An antibody binding this site on a bacterial CoA-binding domain-containing protein faced a mixed chemical problem. Hydrophobic side chains lay beside backbone groups and charged residues, and covering the first risked stripping water from the others without offering new partners.

Target sequence: MAILIDETKRVLVQGITGREGRARTKLMREYGTNVVAGVTPGKAGQTVLGVRVFNTPQDAVKAVGSIDISVLFVPADWD

Starting antibody Fv: VH: EVQLVESGGGLVQPGGSLRLSCAASGFTSSVSSYHWVRQAPGKGLEWVASIIIKTGKTSYADSVKGRFTISADTSKNTAYLQMNSLRAEDTAVYYCARGVFEVVPDSGRLKINFYWGQGTLVTVSS VL: DIQMTQSPSSLSASVGDRVTITCRASQSDDSDLAWYQQKPGKAPKLLIYSARYLESGVPSRFSGSRSGTDFTLTISSLQPEDFATYYCQQFDFGLTLTFGQGTKVEIK

The two are predicted to dock like this:
Amino acid sequence: MAILIDETKRVLVQGITGREGRARTKLMREYGTNVVAGVTPGKAGQTVLGVRVFNTPQDAVKAVGSIDISVLFVPADWD
Amino acid sequence: EVQLVESGGGLVQPGGSLRLSCAASGFTSSVSSYHWVRQAPGKGLEWVASIIIKTGKTSYADSVKGRFTISADTSKNTAYLQMNSLRAEDTAVYYCARGVFEVVPDSGRLKINFYWGQGTLVTVSS
Amino acid sequence: DIQMTQSPSSLSASVGDRVTITCRASQSDDSDLAWYQQKPGKAPKLLIYSARYLESGVPSRFSGSRSGTDFTLTISSLQPEDFATYYCQQFDFGLTLTFGQGTKVEIK
């Protein structure tokens, strides 16, 4: 059963720095989603649309606190 | 639990106007969008317009640009479609749909889910 | 704008047949393609989301696949309740919904 994303959920986005991750994060934020952190290994220190990027989910939790929902974007190439 | 009810359809002459309403109930989140999709008798589904509730960002099908306006009133939990300069080819059942973001628990995959109303008929005829 | 070309427009098949319906997108897009079933007088019902994932409660005889810009809905063994019209639908980054023309499946 799917988990509803509403404005009360603190959301972490995995794969946020890619083209798809940026575009979908922009859409999620336009809808009013509370995106509190992004994760892309090797990209810690960057920001995407004002969202701080970390190397791991563990690093993100240490910095921004609890995460209610983790979202993974589907790769641009179809598997 | 959740429900969308369209209203305001009817018979109108070419060149006339109608305003459709989509009353939403049971939705607990404003992290969503409204969409109007129409279906002419015996024909397929055609997207008409969309609006993101939080920002008011809109988009329209080329066939209705300049004639139709989508809007939302968050205090009434209702979307509207103002239809001006109506033509015979606008005759259709008009569906309202509400899109929400959902996450599939096991995969973490992002999904947009659409909830649909029952439709309201618009007939444009002299 | 993305154009969706769906084929065939109609088909007739017997109970138990394998049925295949295709959609071709005019350009490559991400994985927000969905497949819907619609019966007369009813709103569309979601079958497949993100090109290949089965919606909860949908029978496993339904499946979806993608090859480049070609998307396929398959019914492995057609049942009497599958008499309906099927649509592909693309949702791109909040700009548009685009539907294929529809495929009416008739049971012989």
């Amino acid at each position: 059963m799917a988990i509803l994303i509403d404005e009360t959920k603190r959301v972490l986005v995995q794969g946020i720095t890619g083209r798809e991750g940026r575009a979908r994060t922009k859409l999620m934020r336009e809808y009013g989603t509370n995106v509190v952190a992004g994760v892309t290994p090797g990209k810690a220190g960057q920001t995407v649309l004002g969202v701080r990027v970390f190397n791991t989910p563990q690093d993100a939790v240490k910095a921004v606190g609890s995460i209610d929902i983790s979202v993974l974007f589907v790769p641009a190439d179809w598997d | 639990e959740v429900q969308l009810v369209e209203s305001g359809g009817g018979l109108v002459q070419p060149g006339g106007s109608l305003r459709l309403s989509c009353a939403a109930s049971g939705f607990t989140s404003s992290v969503s969008s409204y969409h109007w999709v129409r279906q002419a008798p015996g024909k397929g589904l055609e997207w008409v317009a969309s609006i993101i509730i939080k920002t008011g960002k809109t988009s329209y099908a080329d066939s209705v640009k300049g004639r139709f306006t989508i809007s939302a009133d968050t205090s009434k939990n209702t979307a509207y479609l103002q239809m001006n300069s109506l033509r015979a080819e606008d005759t259709a059942v008009y569906y309202c749909a509400r899109g929400v973001f959902e996450v599939v628990p096991d995969s973490g995959r992002l999904k947009i889910n659409f909830y649909w109303g029952q439709g309201t008929l618009v007939t444009v005829s002299s | 704008d993305i154009q969706m070309t769906q084929s065939p427009s109609s088909l007739s098949a017997s109970v138990g047949d394998r049925v295949t319906i295709t959609c071709r997108a005019s350009q490559s897009d991400d994985s927000d393609l969905a497949w819907y079933q619609q019966k007369p007088g009813k709103a569309p019902k979601l079958l497949i989301y993100s090109a290949r994932y089965l919606e909860s409660g949908v029978p496993s005889r339904f499946s979806g696949s993608r090859s480049g810009t070609d998307f396929t809905l398959t019914i492995s063994s057609l049942q009497p309740e599958d008499f309906a019209t099927y649509y592909c639908q693309q949702f791109d980054f909040g700009l548009t919904l685009t539907f294929g023309q529809g495929t009416k499946v008739e049971i012989k």

All structures and outcomes here were computed, and none was checked by experiment. Binder residues carry HC (heavy chain) or LC (light chain), numbered sequentially along each chain; unprefixed residues belong to the target.

Initially, CDR-H3 made backbone hydrogen bonds to I3, I5 and L72, the other HC loops gathered around target Y31, and the LC met the helix bearing R24. This design was the first running best.

## Variant 1

HC F101V + HC G108W was predicted to weaken binding. In CDR-H3, HC F101 had touched I5, L27, M28 and Y31 and hydrogen-bonded to the I5 backbone. Valine reached only Y31, probably leaving a hydrophobic patch underfilled despite the tryptophan's new contact with I3.

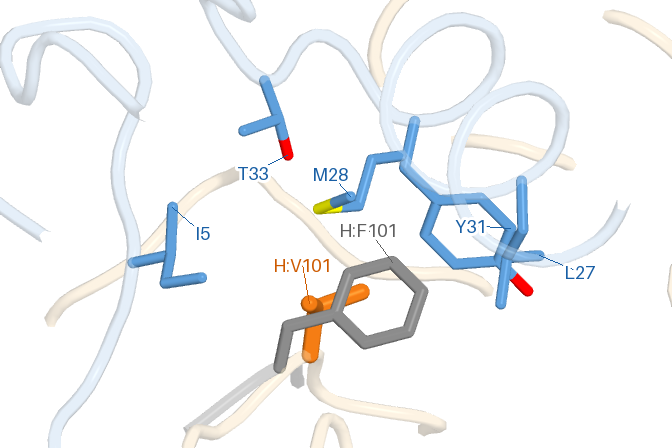
HC F101V, with the old side chain gray, the new one orange, and target residues including I5, L27, M28 and Y31 blue. These views use one predicted model apiece and draw its polar contacts as dashes; only those that persist from model to model count as bonds in the text.

## Variant 2

With HC K54W + LC D29F, the modelled interaction got much weaker. The CDR-H2 lysine had rested against Y31 and G32, whereas tryptophan met I67 and S70 in a shifted pose, perhaps because its ring could not fit the original site. LC position 29 had no stable contact either way.

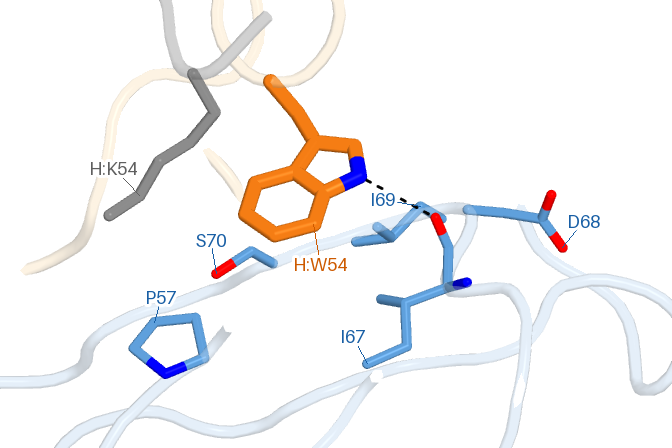
HC K54W near target I67 and S70, with the old binder overlaid on the new pose.

## Variant 3

HC V31Y + HC E102I weakened the modelled interaction. The compact CDR-H1 valine had contacted target D6, E7, Y31 and G32, but tyrosine lost D6 and G32. Isoleucine touched A2 and L4 just as glutamate had, so its hydrophobicity found no new partner.

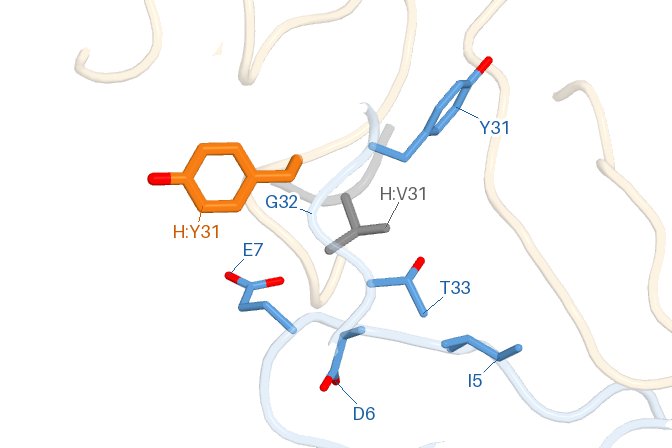
HC V31Y beside target D6, E7, Y31 and G32.

## Variant 4

For HC S30Y + HC V31Y + HC V103W, predicted binding was weaker. HC Y30 found no lasting partner, and HC Y31 kept valine's contacts. The tryptophan reached further, to S70 and V71, but nearby HC P105 lost M1 and A2. Added bulk may have displaced a neighbour.

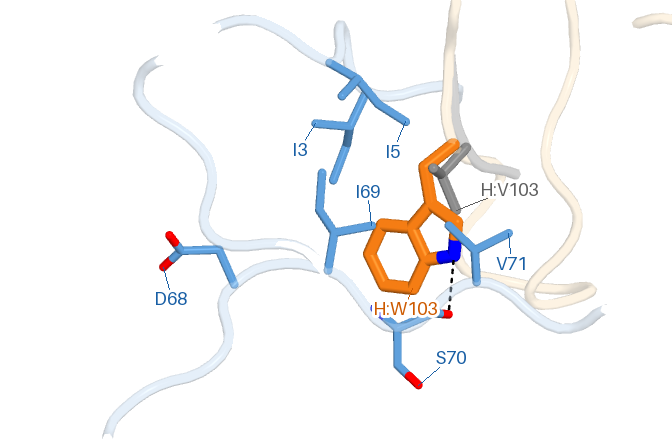
HC V103W among target I3, I5, I69, S70 and V71.

## Variant 5

HC K57P + HC L110I was predicted to weaken binding. Proline removed the CDR-H2 salt bridge to E30, and HC T55 also left that residue. Isoleucine kept leucine's contacts with M28, V71 and F73 and added I5, making the losses at E30 the likelier cause.

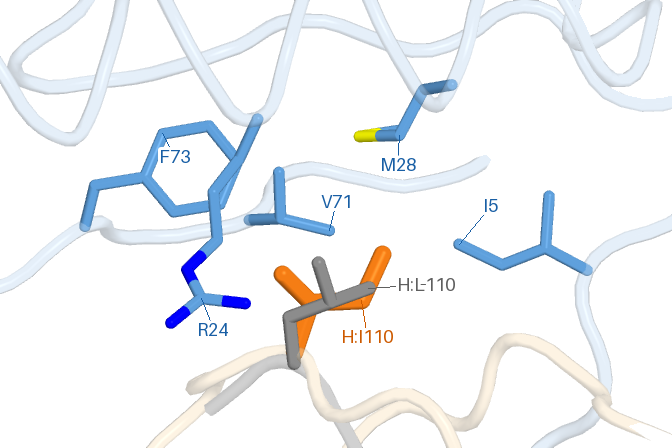
HC L110I near target I5, M28, V71 and F73.

## Variant 6

The modelled interaction got far weaker with HC S33W + HC F101A + HC L110V. The binder could not be placed reliably, so its new contacts were unknown. Plausibly, it suffered from losing serine's hydrogen bond to Y31 while shrinking both side chains that had covered M28.

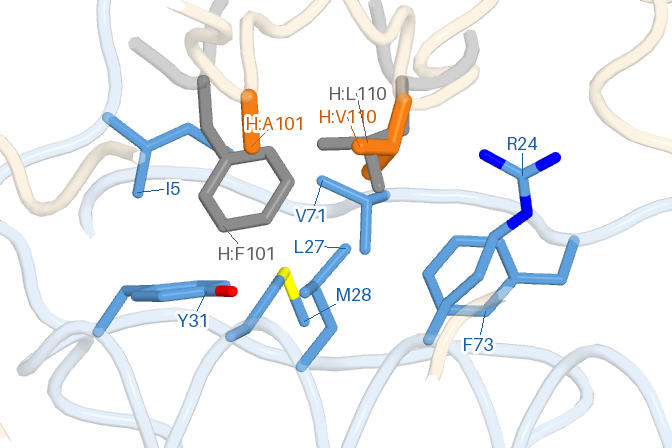
HC F101A + HC L110V with target I5, L27, M28, Y31 and F73.

## Variant 7

HC S32R + HC R109Y + LC F93W gave weaker predicted binding. The new arginine hydrogen-bonded to T33 and the I5 backbone, and tyrosine lay against F73, V74 and P75. However, neighbouring CDR-H1 residues lost contacts with D6 and E7, and the CDR-L3 tryptophan kept A23 but lost R24. These losses may have outweighed the gains.

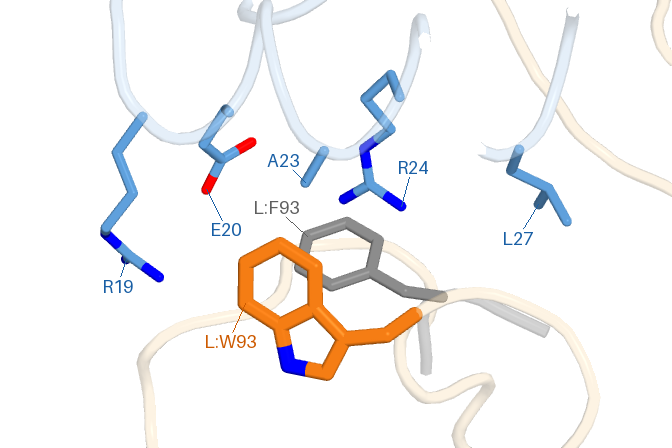
LC F93W beside target A23 and R24.

## Variant 8

With HC S30G + HC F101Y, the modelled interaction got weaker. Glycine's backbone hydrogen-bonded to E7, while HC S29 lost its bond there. Tyrosine retained the I5 backbone bond but lost L27. Its hydroxyl may have been costly to bury among hydrophobic residues.

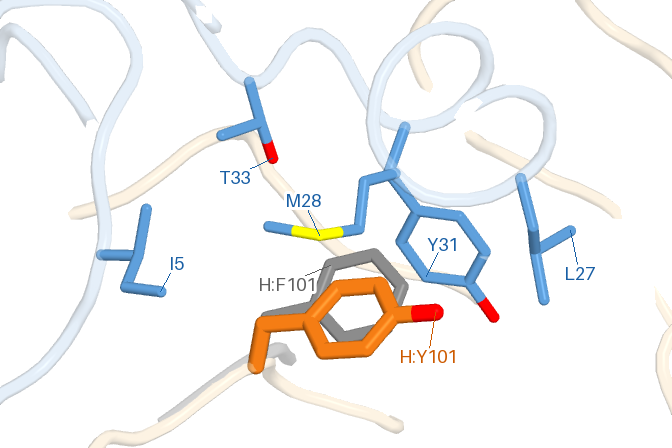
HC F101Y among target I5, L27, M28 and Y31.

## Variant 9

HC I52V + HC I112F left predicted binding about the same. The shorter valine lost E30 but kept Y31, and phenylalanine touched Y31 as isoleucine had. Both mutations preserved hydrophobic cover for that ring, which may explain the tolerance. The starting design remained the running best.

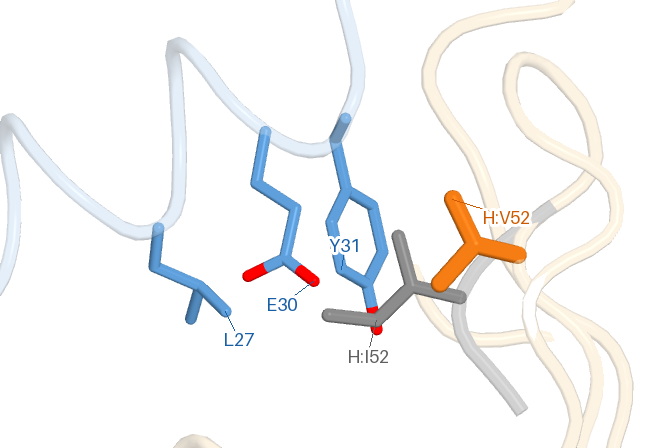
HC I52V near target E30 and Y31.

## Variant 10

HC V31H + HC H35F was predicted to weaken binding. Histidine at HC position 31 traded E7 for T33, and HC S29 lost its hydrogen bond to E7. HC position 35 lost its glancing contact with Y31. CDR-H1 seemingly fitted less well.

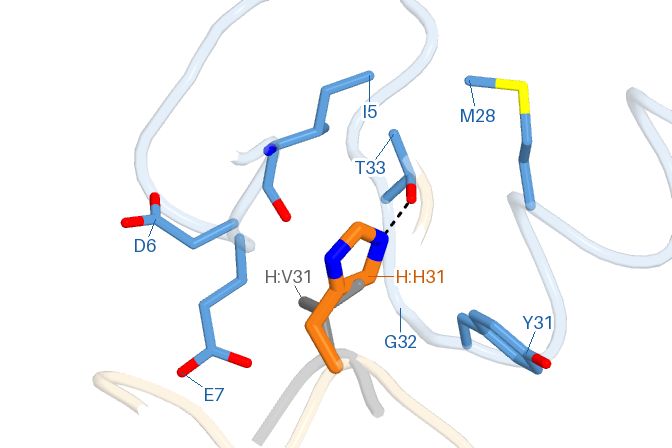
HC V31H beside target D6, E7, Y31 and T33.

## Variant 11

With HC E102N + HC L110F, the modelled interaction got much stronger, and this variant became the running best. Asparagine exchanged L4 for I3, hydrogen-bonding to its backbone. Phenylalanine kept M28 and F73, lost V71 and gained I5 and R24, plausibly filling the space between helix and strand better than leucine. LC D29 also gained a salt bridge to R19. Neither mutation's share was isolated.

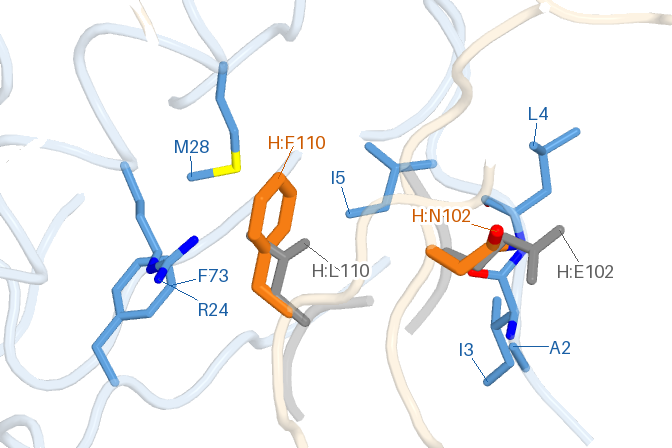
HC E102N + HC L110F with target A2, I3, I5, R24, M28 and F73.

## Variant 12

HC K54R + HC G108L was predicted to strengthen binding, and both mutations were carried forward. Arginine kept G32 but lost Y31. Leucine preserved glycine's backbone hydrogen bond to L72 while adding packing against S70, V71 and L72. Covering a hydrogen-bonded strand with a nonpolar side chain may have supplied the gain.

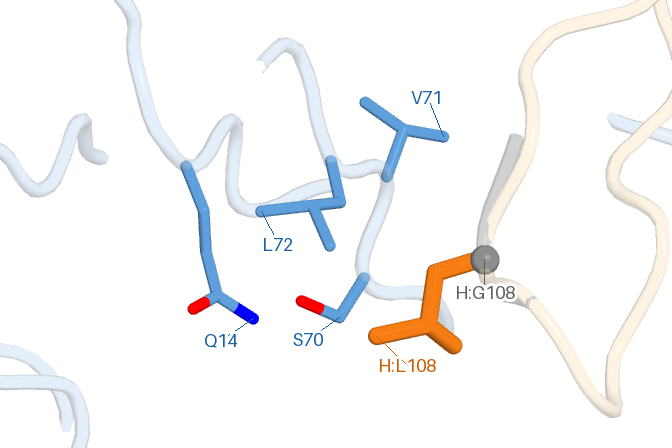
HC G108L beside target S70, V71 and L72.

## Variant 13

HC S33T + LC D29V made the modelled interaction far weaker than in the new running best. Threonine still touched Y31 but, despite its hydroxyl, lost serine's hydrogen bond. Valine gave up the salt bridge to R19. LC D30 took over that pairing, apparently without making up for the losses.

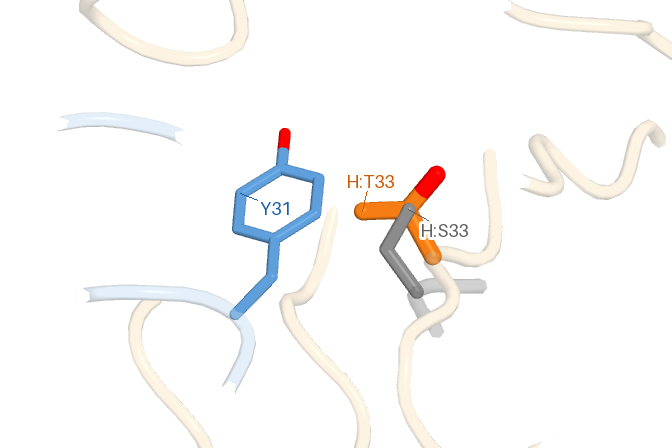
HC S33T beside target Y31.

## Variant 14

For HC F101Y + HC N102D, predicted binding weakened greatly. Tyrosine kept all of phenylalanine's partners, whereas aspartate lost I3 and the hydrogen bond to its backbone. Unlike asparagine, a charged aspartate side chain cannot donate such a bond, though burying the tyrosine hydroxyl may also have mattered.

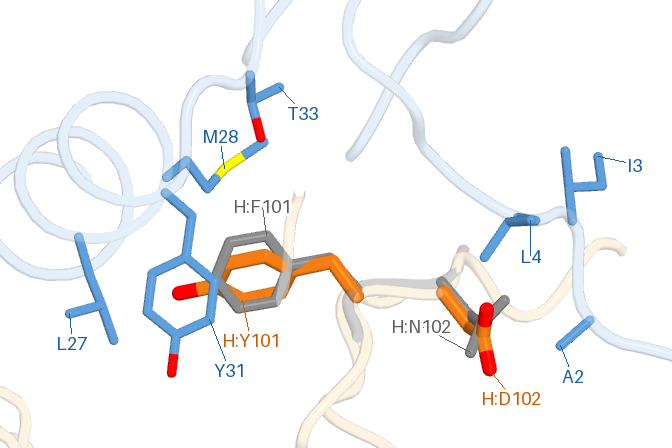
HC F101Y + HC N102D with target A2, I3, L27, M28 and Y31.

## Variant 15

HC V31R + LC F93I was predicted to weaken binding sharply, and no trustworthy arrangement of the complex emerged. Valine had nestled against the loops containing D6 and G32, and phenylalanine had covered A23, R24 and L27. A long charged side chain and the loss of a ring may have disrupted both patches.

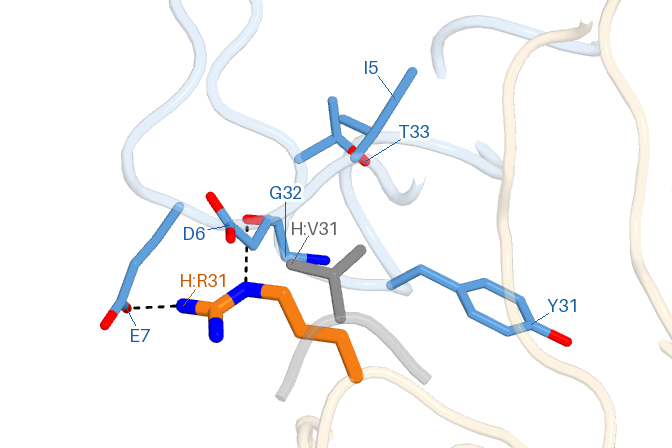
HC V31R with target D6, E7, Y31, G32 and T33.

## Variant 16

The modelled interaction got stronger with HC G99L + HC N102E + LC L97I, which became the running best. Leucine settled against Y31, which glycine had only grazed. The restored glutamate kept A2 and I3 without asparagine's hydrogen bond, so that bond appeared dispensable. LC position 97 had no stable target contact before or after. The added packing was a plausible but unproven cause.

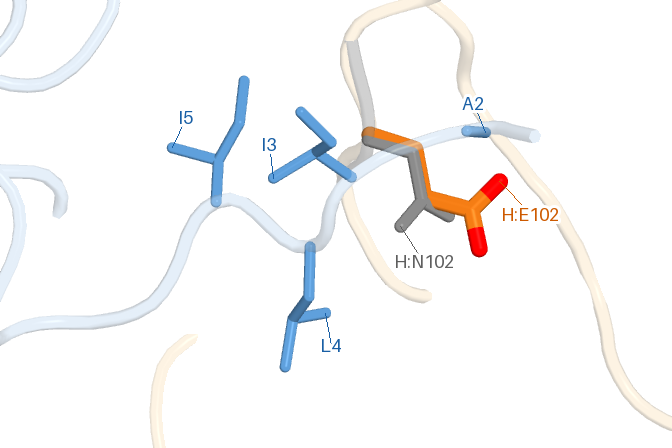
HC N102E near target A2, I3 and L4.

## Variant 17

HC F101Y + HC L108F left the modelled interaction much weaker. Both residues kept their predecessors' contacts, which therefore did not explain the result. Elsewhere, hydrogen bonds from HC S29 to E7 and LC S31 to R24 disappeared. A penalty for burying the hydroxyl would again have fitted.

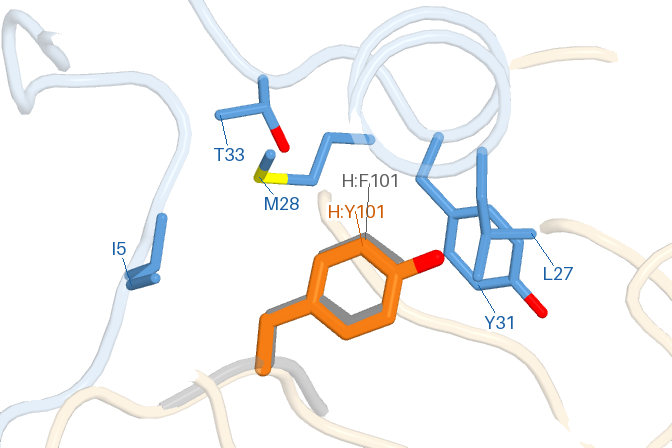
HC F101Y with target I5, L27, M28 and Y31.

## Variant 18

HC K57R + HC L108G + LC D32F was predicted to weaken binding. Arginine maintained the salt bridge to E30. Glycine kept the L72 backbone bond but lost S70 and V71, and phenylalanine touched R24 without aspartate's salt bridge. Either loss could have been responsible.

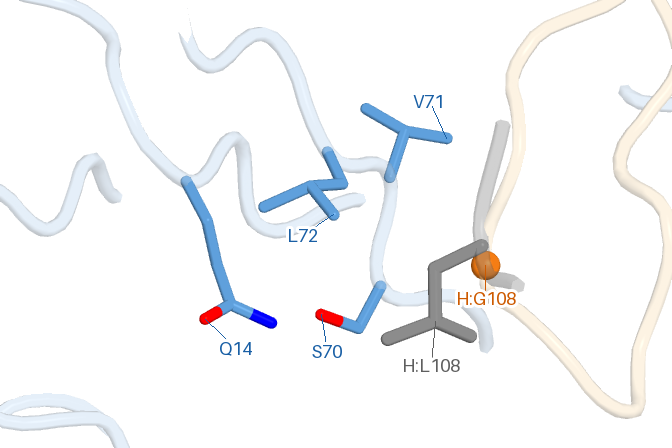
HC L108G beside target S70, V71 and L72.

## What the predictions favored

Variant 16 was the overall best, with far stronger predicted binding than the start. It carried HC K54R + HC G99L + HC G108L + HC L110F + LC L97I.

Final sequence: VH: EVQLVESGGGLVQPGGSLRLSCAASGFTSSVSSYHWVRQAPGKGLEWVASIIIRTGKTSYADSVKGRFTISADTSKNTAYLQMNSLRAEDTAVYYCARLVFEVVPDSLRFKINFYWGQGTLVTVSS VL: DIQMTQSPSSLSASVGDRVTITCRASQSDDSDLAWYQQKPGKAPKLLIYSARYLESGVPSRFSGSRSGTDFTLTISSLQPEDFATYYCQQFDFGLTITFGQGTKVEIK

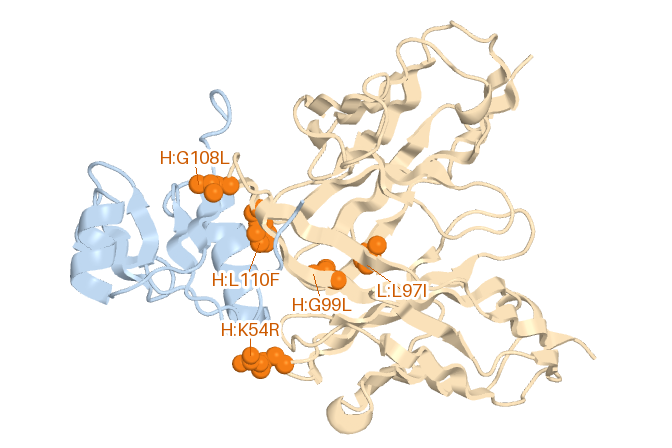
The whole final complex, with the target pale blue, the binder pale orange and side chains that differ from the start as orange spheres.

The predictions favored a CDR-H3 that paired its backbone with I3, I5 and L72 through HC V103, HC F101 and HC L108 while covering the hydrophobic surface alongside. The preferred design placed phenylalanines at HC positions 101 and 110 over I5 and M28, leucine at HC 108 against the strand, and leucine at HC 99 against Y31. Around this core, it kept compact HC V31, a hydrogen bond from HC S33 to Y31, and complementary charges: HC K57 with E30, LC D29 with R19, and LC D32 with R24.

Because mutations always came in groups, preferences at single positions remained inferences. With that limit, the predictions argued against shrinking HC F101 or giving it a hydroxyl, enlarging HC V31, replacing LC F93, putting aromatic bulk at HC 54, HC 103 or HC 108, and removing the salt bridges at the rim.